Side-chain changes in a nanobody designed against a secreted protein

The target was a secreted protein, or possibly a single domain of one. Its binding site combined loops and strands with neighbouring helical segments.

Target sequence: MTGEGCEPDVPGAGGFVVDARDGRVGRVTGRSGPNLRLRPPGGGPEWDCPPEAVRPASPGVVLRARVTEINREGQLPR

Starting nanobody sequence: QVQLQESGGGLVQPGGSLRLSCAASGDFSSIDNVGWYRQAPGHQRELVAVKLSDGTTLYTESVKGRFTISRDNARKMVYLQMNSLKPEDTAVYYCNAIRFLSDYDPYDKDRYWGQGTQVTVSS

The predicted pose of the binder on its target:
Amino acid sequence: MTGEGCEPDVPGAGGFVVDARDGRVGRVTGRSGPNLRLRPPGGGPEWDCPPEAVRPASPGVVLRARVTEINREGQLPR
Amino acid sequence: QVQLQESGGGLVQPGGSLRLSCAASGDFSSIDNVGWYRQAPGHQRELVAVKLSDGTTLYTESVKGRFTISRDNARKMVYLQMNSLKPEDTAVYYCNAIRFLSDYDPYDKDRYWGQGTQVTVSS
């Protein structure tokens, strides 16, 4: 089951985590030096989060973040 | 509901020290994160220090080793000990608190801010 798609050099890549410093949720997209690089589900600039601030996103948080991503994609014109 | 009030700012020479205090009123025991932000004229407000509910402390790089955040739940106080102050530390310092209404839920949280206290480090 390993090797499906590209894996970045960061544990939990492609999943959601919470930046406990301020409560932002973000999808892990890679690393930036010692930090994880996170992408907001609603769009906008990525940001860096130190590993010490990273906390698991609960299933409810994951669901709401995915809904936000889907809604953003559905708003794009054709 | 939580209210925050800072004190302890002032004018200090480079190399000096200050201790900022933040008095909380209301339900401080429900607060998960406490922190300090600062804003210099013409700059965005930036995180200085944060203490998480599990005791983890994090600092912006420019203050590491010089500043220490602490929290006293019994007295409902948050402190920032600032040592070896530099002119670059000149700013209004704001106390910050966050309550997560469930397990770090970004969609269900409250943030509280103090009014700020001026710190001026001048040669």

Residues were numbered sequentially along each chain, without an antibody scheme. In the starting model, the nanobody's binding loops CDR1 and CDR2 met target Ala20 and Arg21, and CDR2 also reached Ala53 and Arg55. CDR3 ran along target Asp22 to Val25 and onto the helix bearing Val61 and Arg64. All structures and outcomes here were computer predictions, and none was measured. Each mutant was built from, and compared with, the best design up to that point, called the incumbent.

The first mutant carried Pro106→Asp in CDR3, where the proline had rested against target Arg24, Val25 and Val61. Computed binding went up, and this mutant became the incumbent. Asp106 lay against target Gly23 and Arg24. A carboxylate may suit the arginine's surroundings, although no salt bridge appeared, and removing the proline ring may also have freed the backbone.

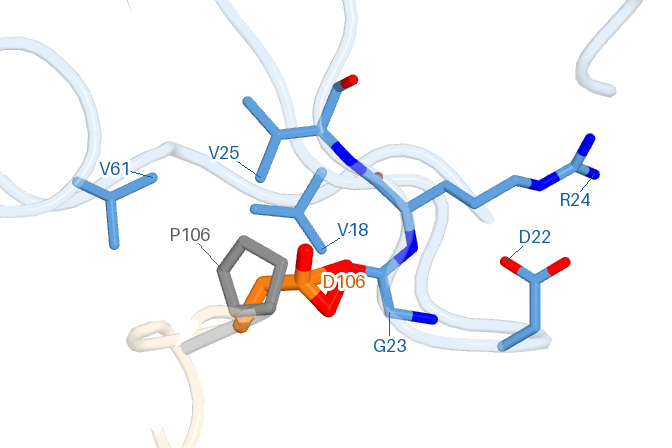
Pro106→Asp near target Gly23, Arg24, Val25 and Val61, with the old side chain gray, the new one orange and target residues blue. Throughout, dashed lines are the polar contacts of just the one model drawn; the discussion ignores those that don't recur across predictions.

Lys109→Arg replaced a CDR3 lysine that hydrogen-bonded to the backbone of target Asp22. The mutant ranked about level with the incumbent and was not kept. Arginine made the same bond, suggesting that either basic side chain could serve as donor, while contact with target Val61 passed from binder Asp105 to Asp103.

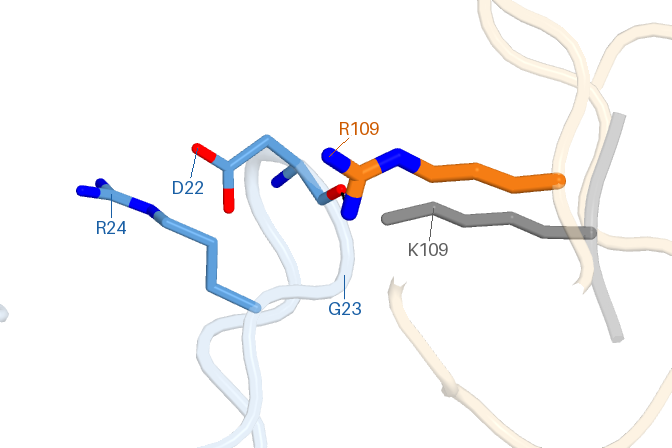
Lys109→Arg beside target Asp22, Gly23 and Arg24.

In CDR2, Leu58→Ile altered a residue lying against target Arg21 and Ala53. The modelled interaction got stronger, and the change was carried forward. Isoleucine kept those partners and added target Glu52, although binder Asp105 lost touch with target Val61. Since leucine and isoleucine are the same size, branching nearer the backbone probably fitted this surface better.

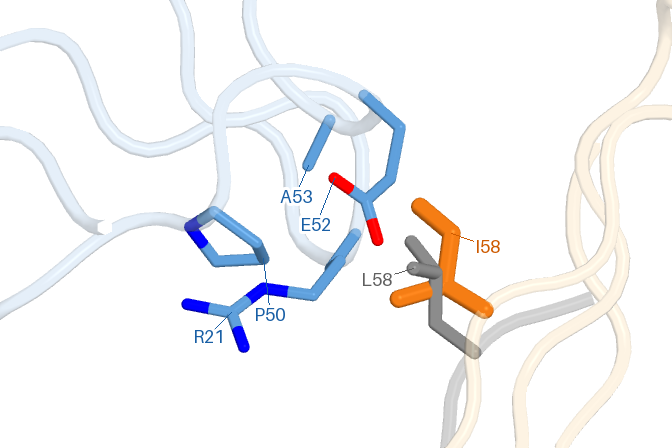
Leu58→Ile among target Arg21, Pro50, Glu52 and Ala53.

The next mutant combined Leu52→Val in CDR2 with Ile98→Tyr and Arg111→Tyr in CDR3. Leu52 had contacted target Ala20, while Ile98 sat against target Asp22 and Arg111 grazed it. This combination scored far below the incumbent and was dropped. Val52 still met Ala20, Tyr98 hydrogen-bonded to the Ala20 backbone and leaned on target Arg21 and Asp22, and Tyr111 bonded to the Asp22 backbone. However, the nanobody shifted, its Asn33 lost a bond to Arg21, and its Phe100 traded Asp22 for target Val18. The added rings may have displaced it, though no single change could be blamed.

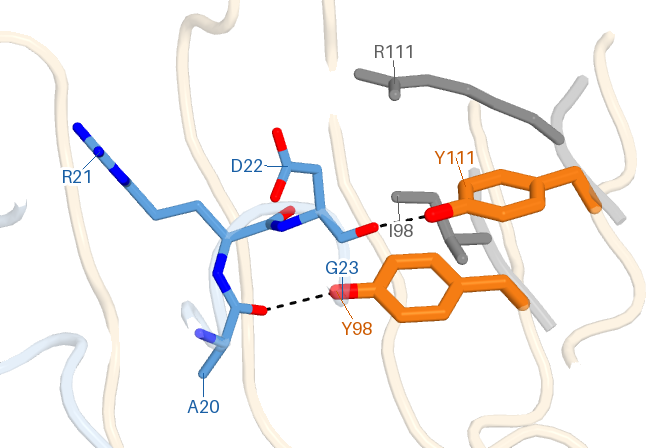
Ile98→Tyr and Arg111→Tyr along target Ala20 to Gly23.

Asp105→Ser exchanged a CDR3 residue that formed a salt bridge with target Arg64. The predicted effect was neutral, so the incumbent stayed. Serine made no stable target contact, implying that the bridge contributed little overall, as is common for charge pairs exposed to water.

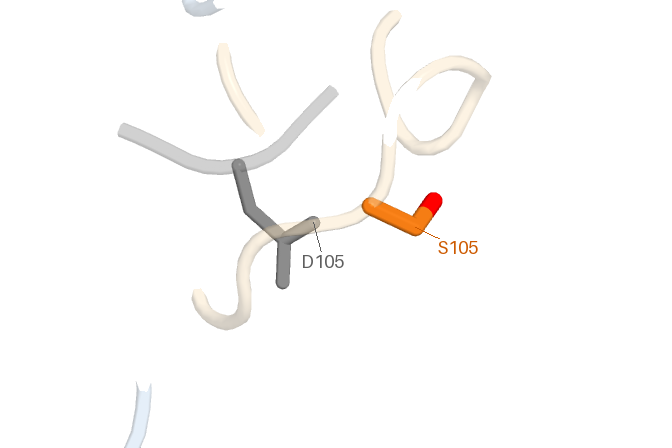
Asp105→Ser, with the earlier binder superimposed on the mutant's pose.

Nearby in CDR3, Asp103 hydrogen-bonded to target Ser58, and the next change was Asp103→Gln. Computed binding held steady, and aspartate was retained. The longer, neutral glutamine found no lasting partner, so the bond to Ser58 appeared dispensable.

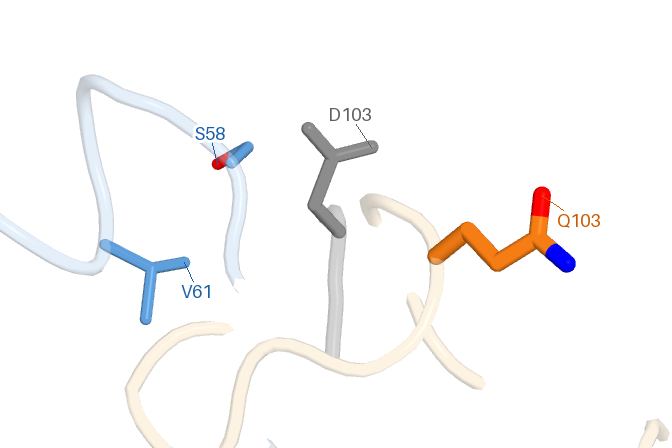
Asp103→Gln near target Ser58 and Val61.

Thr56→Asp and Ile58→Phe in CDR2 were then made together with Asp106→Glu. Thr56 had hydrogen-bonded to target Arg55, and Ile58 had covered target Arg21, Glu52 and Ala53. Asp106 had touched target Arg24 and shared a main-chain hydrogen bond with target Gly23. The mutant ranked lower and was set aside. Asp56 formed a salt bridge with Arg55, Phe58 additionally reached target Pro50, and binder Asp105 regained target Val61, but Glu106 only brushed Gly23. The looser hold of CDR3, or the bulk of the ring, may have outweighed these gains.

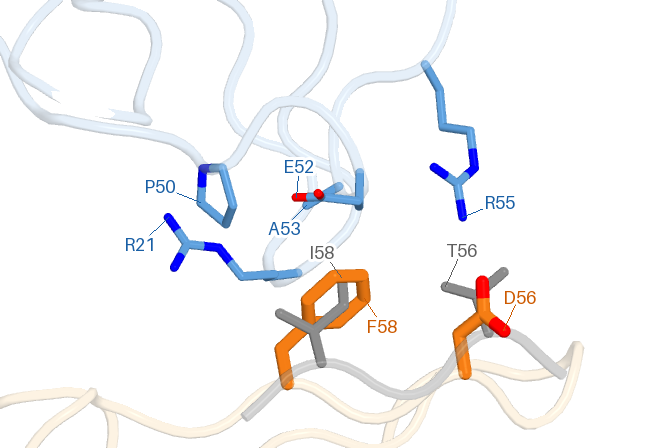
Ile58→Phe and Thr56→Asp with target Arg21, Pro50, Glu52, Ala53 and Arg55.

Asp103→Asn returned to the CDR3 partner of target Ser58, removing its charge while keeping its size. The mutant scored about the same as the incumbent, which remained in place. Like glutamine, asparagine had no persistent contact, again suggesting that little depended on this carboxylate.

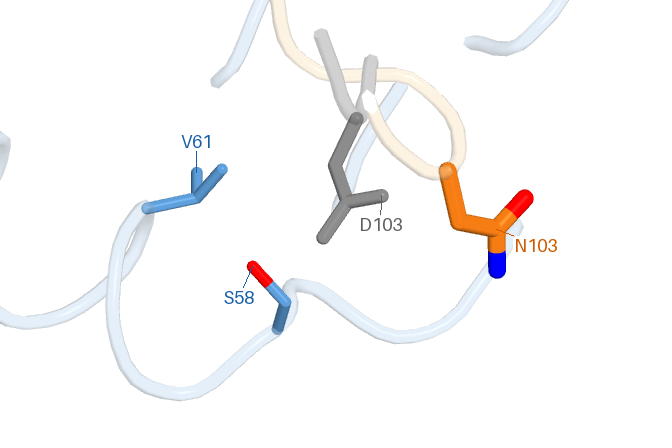
Asp103→Asn near target Ser58 and Val61.

Phe100→Leu replaced the CDR3 ring that lay over target Asp22 and Gly23. Computed binding went down sharply, and phenylalanine was kept. Leucine held no steady contact, and binder Asn33 lost its bond to the target Arg21 backbone, although binder Arg111 gained one to the Asp22 backbone. Glycine leaves the main chain exposed, and a flat ring probably covered it in a way the shorter, branched leucine could not.

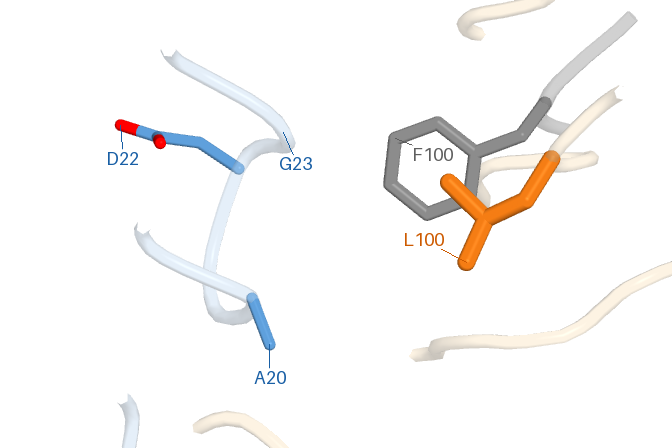
Phe100→Leu beside target Ala20, Asp22 and Gly23.

Leu52→Ile reshaped the CDR2 side chain resting on target Ala20. The modelled interaction was essentially unchanged, and leucine stayed. Isoleucine met the same alanine, whose methyl group apparently accepted either branching pattern.

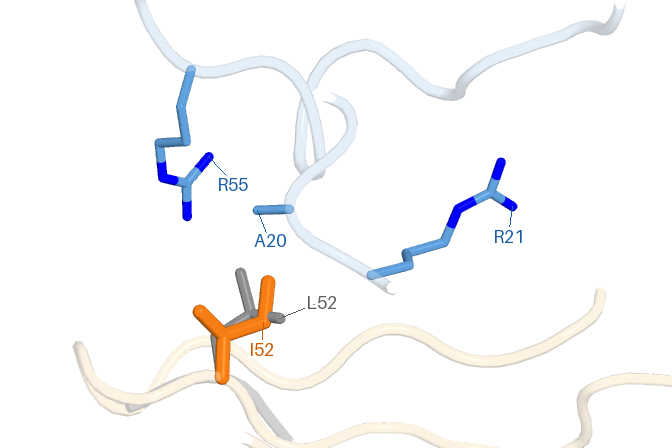
Leu52→Ile with target Ala20, Arg21 and Arg55.

Leu52→Tyr placed an aromatic residue at the same contact with target Ala20. The predicted effect was strongly negative, and the change was discarded. The nanobody could no longer be placed reliably on the target, so no new contacts could be assigned. Tyrosine was plausibly too large for the space beside the alanine.

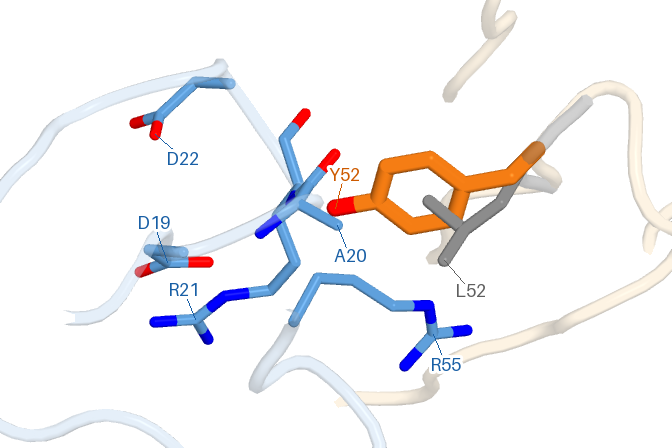
Leu52→Tyr overlaid on the earlier design's pose, with target Asp19 to Asp22 and Arg55.

Leu52→Val, now made alone, shortened the side chain facing target Ala20. It ranked alongside the incumbent without replacing it. Valine still reached the alanine, consistent with a position that accepted modest aliphatic residues. The earlier loss with Leu52→Val, Ile98→Tyr and Arg111→Tyr therefore more likely arose from one or both tyrosines.

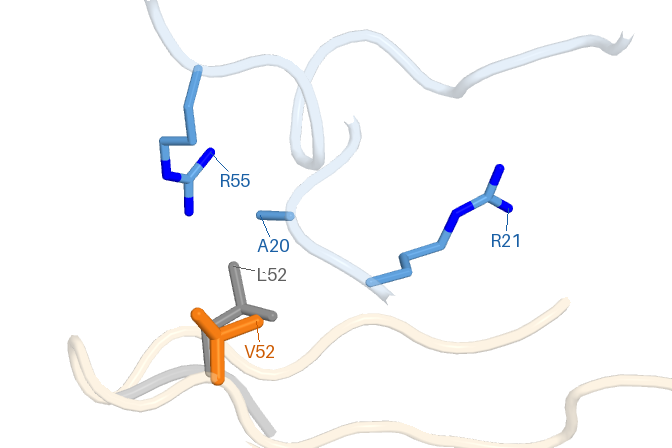
Leu52→Val with target Ala20, Arg21 and Arg55.

Another mutant joined Thr57→Ile in CDR2 to Asp105→Ser and Lys109→Arg. Thr57 had no regular target partner, Asp105 paired with target Arg64, and Lys109 bonded to the backbone of target Asp22. It scored above the incumbent, and all three changes were adopted. Ile57 likewise lacked a partner, Ser105 lightly touched target Val18, Gly23, Val25 and Val61, and Arg109 preserved the backbone bond. Binder Asp106 also settled against Gly23. Both CDR3 changes had been neutral individually, so the gain may have come from their combination or from an indirect effect of Ile57; the contacts did not resolve this.

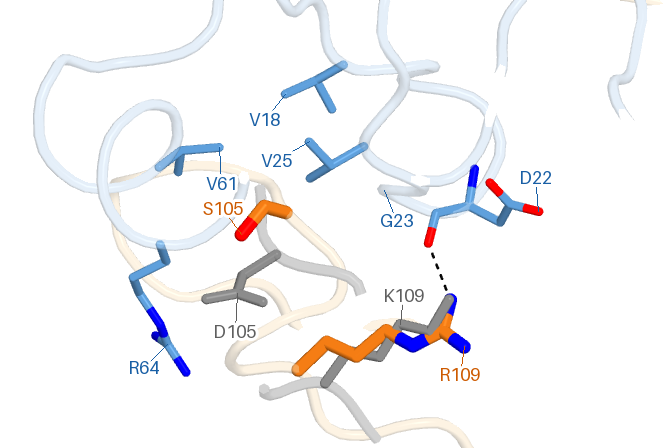
Asp105→Ser and Lys109→Arg with target Val18, Asp22, Gly23, Val25, Val61 and Arg64.

Asn33→Ser in CDR1 was combined with Asp106→Glu and Asp108→Gly in CDR3. Asn33 had hydrogen-bonded to the backbone of target Ala20 and Arg21, Asp106 had engaged target Gly23 and Arg24, and Asp108 had formed a salt bridge with target Arg64. Computed binding hardly moved, and none of the changes was kept. Ser33 merely skimmed Arg21, and Gly108 made no stable contact. Glu106 this time retained the aspartate's contacts, including the main-chain bond to Gly23, and added a bond to the backbone of target Val25. Either this offset the losses, or the lost contacts mattered little.

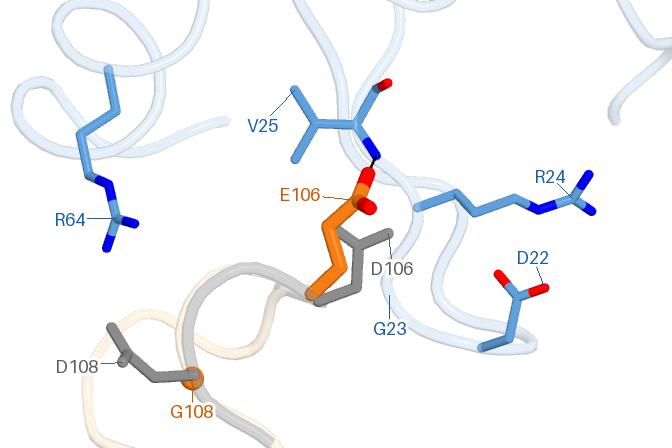
Asp106→Glu and Asp108→Gly with target Asp22 to Val25 and Arg64.

Thr56→Arg, Ile58→Tyr and Ser105→Ala came next. Thr56 had grazed target Glu52 and Arg55, Ile58 had rested on target Arg21, Glu52 and Ala53, and Ser105 had made light contacts around target Gly23 and Val61. The modelled interaction became much weaker, leaving the incumbent in place. In a shifted pose, Arg56 bonded to the Glu52 backbone, Tyr58 kept only Arg21, and Ala105 just reached Val61. Binder Asp54 lost its salt bridge to Arg55, and binder Asp103 left target Ser58 and Val61. A positive charge near Arg55 and a bulky ring at position 58 were both plausible causes.

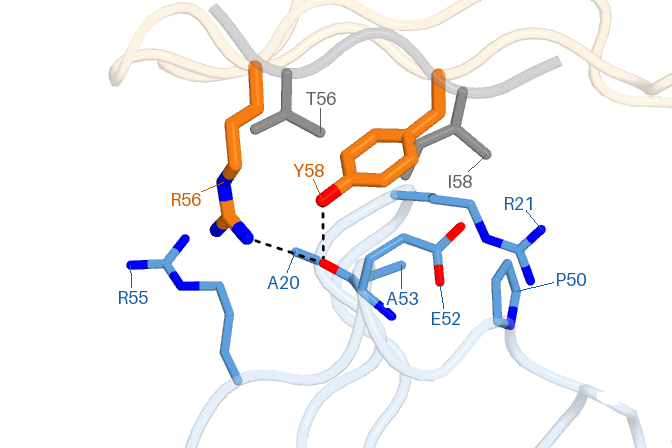
Ile58→Tyr and Thr56→Arg near target Arg21, Glu52, Ala53 and Arg55.

Asn33→His, Ile58→Met and Tyr107→Asp altered all three binding loops. Asn33 had bonded to the backbone of target Ala20 and Arg21, Ile58 had contacted target Arg21, Glu52 and Ala53, and Tyr107 had lain against target Val25, Val61 and Arg64. The mutant ranked far lower and was not retained. No dependable binding pose emerged. Placing a carboxylate where a ring had covered valines was probably costly, but its effect could not be separated from the others.

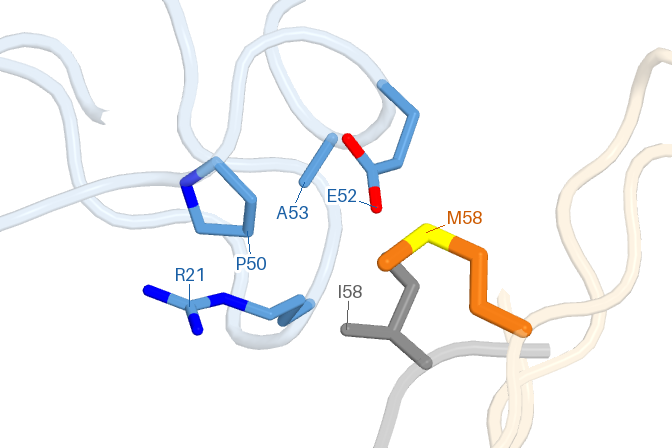
Ile58→Met with target Arg21, Pro50, Glu52 and Ala53.

Val50→Thr and Leu52→Tyr in CDR2 accompanied Asp108→Glu in CDR3. The original residues had contacted target Arg21, Ala20 and Arg64, respectively. Computed binding fell steeply, and the incumbent stood. Again the model gave no trustworthy placement. Tyr52 had done the same alone and was probably sufficient here, so little could be learned about the other changes.

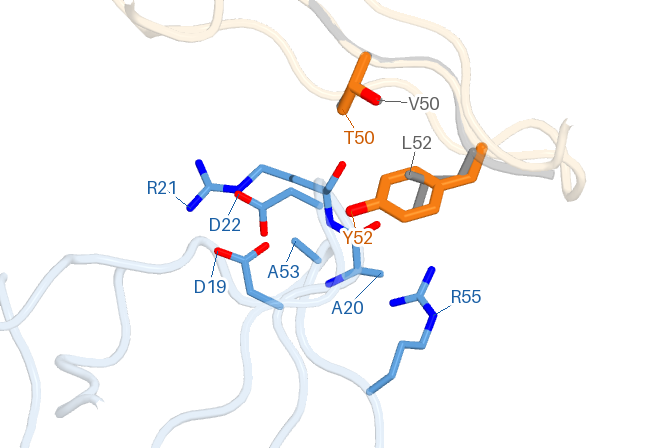
Leu52→Tyr and Val50→Thr overlaid on the earlier design's pose, near target Asp19 to Asp22, Ala53 and Arg55.

Asp54→Asn substituted an amide for the CDR2 carboxylate that formed a salt bridge with target Arg55. The mutant scored far below the incumbent, and aspartate stayed. Asparagine made only glancing contact with the arginine. Because the two side chains are nearly the same shape, the charge itself probably mattered, in contrast to binder positions 103 and 105.

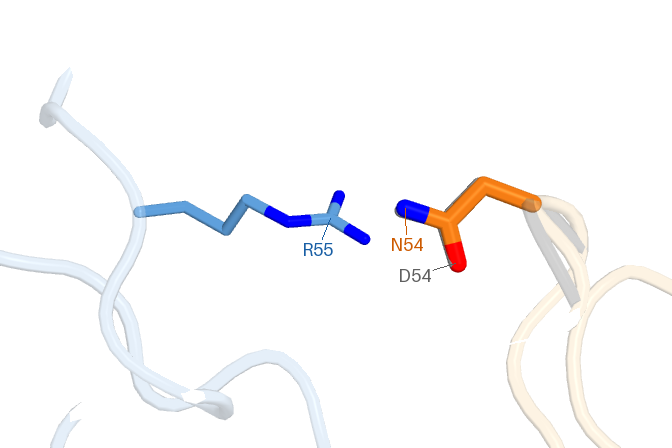
Asp54→Asn beside target Arg55.

Asn33→Tyr, Val50→Glu and Ile58→Met changed CDR1 and CDR2 residues that all met target Arg21. Asn33 had also bonded to target Ala20, and Ile58 had touched target Glu52 and Ala53. The predicted effect was large and negative, and the mutant was dropped. The nanobody took a different pose, with Tyr33 on target Val67, Met58 on target Arg64 and Glu50 faintly touching both. Added bulk and charge around Arg21 may have disrupted the original fit, though the individual contributions remained unknown.

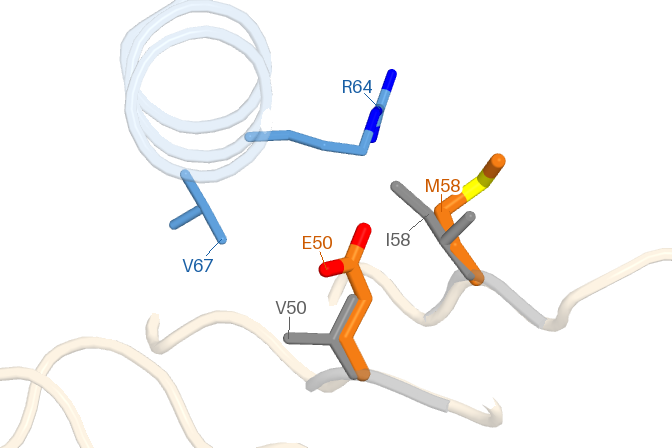
Ile58→Met and Val50→Glu near target Arg64 and Val67, with the earlier binder superimposed on the mutant's pose.

The best design overall carried Thr57→Ile, Leu58→Ile, Asp105→Ser, Pro106→Asp and Lys109→Arg. It ranked far higher than the starting nanobody, and its interface was predicted with moderate confidence.

Final sequence: QVQLQESGGGLVQPGGSLRLSCAASGDFSSIDNVGWYRQAPGHQRELVAVKLSDGTIIYTESVKGRFTISRDNARKMVYLQMNSLKPEDTAVYYCNAIRFLSDYSDYDRDRYWGQGTQVTVSS

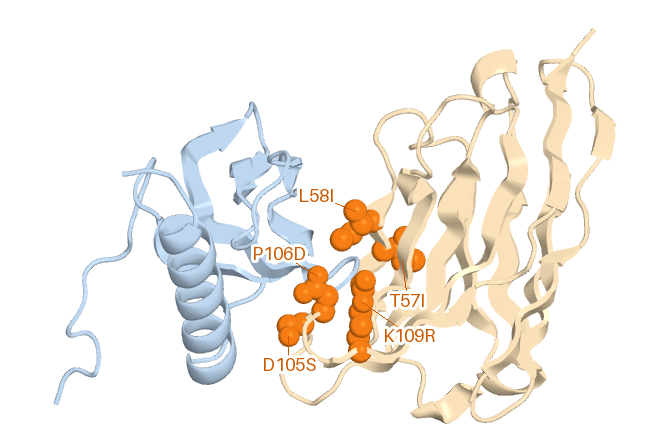
The whole final complex, with the target pale blue, the nanobody pale orange and side chains that differ from the start as orange spheres.

Taken together, the predictions favored a binder that fitted closely around target Ala20 to Gly23 and paired a negative charge with target Arg55. The clearest preferences were for a carboxylate at binder position 54, an aromatic ring at 100 over target Asp22 and Gly23, and leucine, isoleucine or valine at 52 against target Ala20. Isoleucine was favored over leucine at 58, and aspartate over proline at 106, while Ile57, Ser105 and Arg109 were supported only as a set. Binder Asn33, Val50, Ile98 and Tyr107 also lined the interface but were never changed alone.

The predictions tolerated loss of charge at binder positions 103 and 105, and either lysine or arginine at 109. They argued against tyrosine at 52, leucine at 100 and neutralizing Asp54. Less certainly, because the evidence came from combined changes, they also disfavored rings at 33, 58 and 98 around target Arg21, a positive charge beside target Arg55, and a carboxylate in place of Tyr107.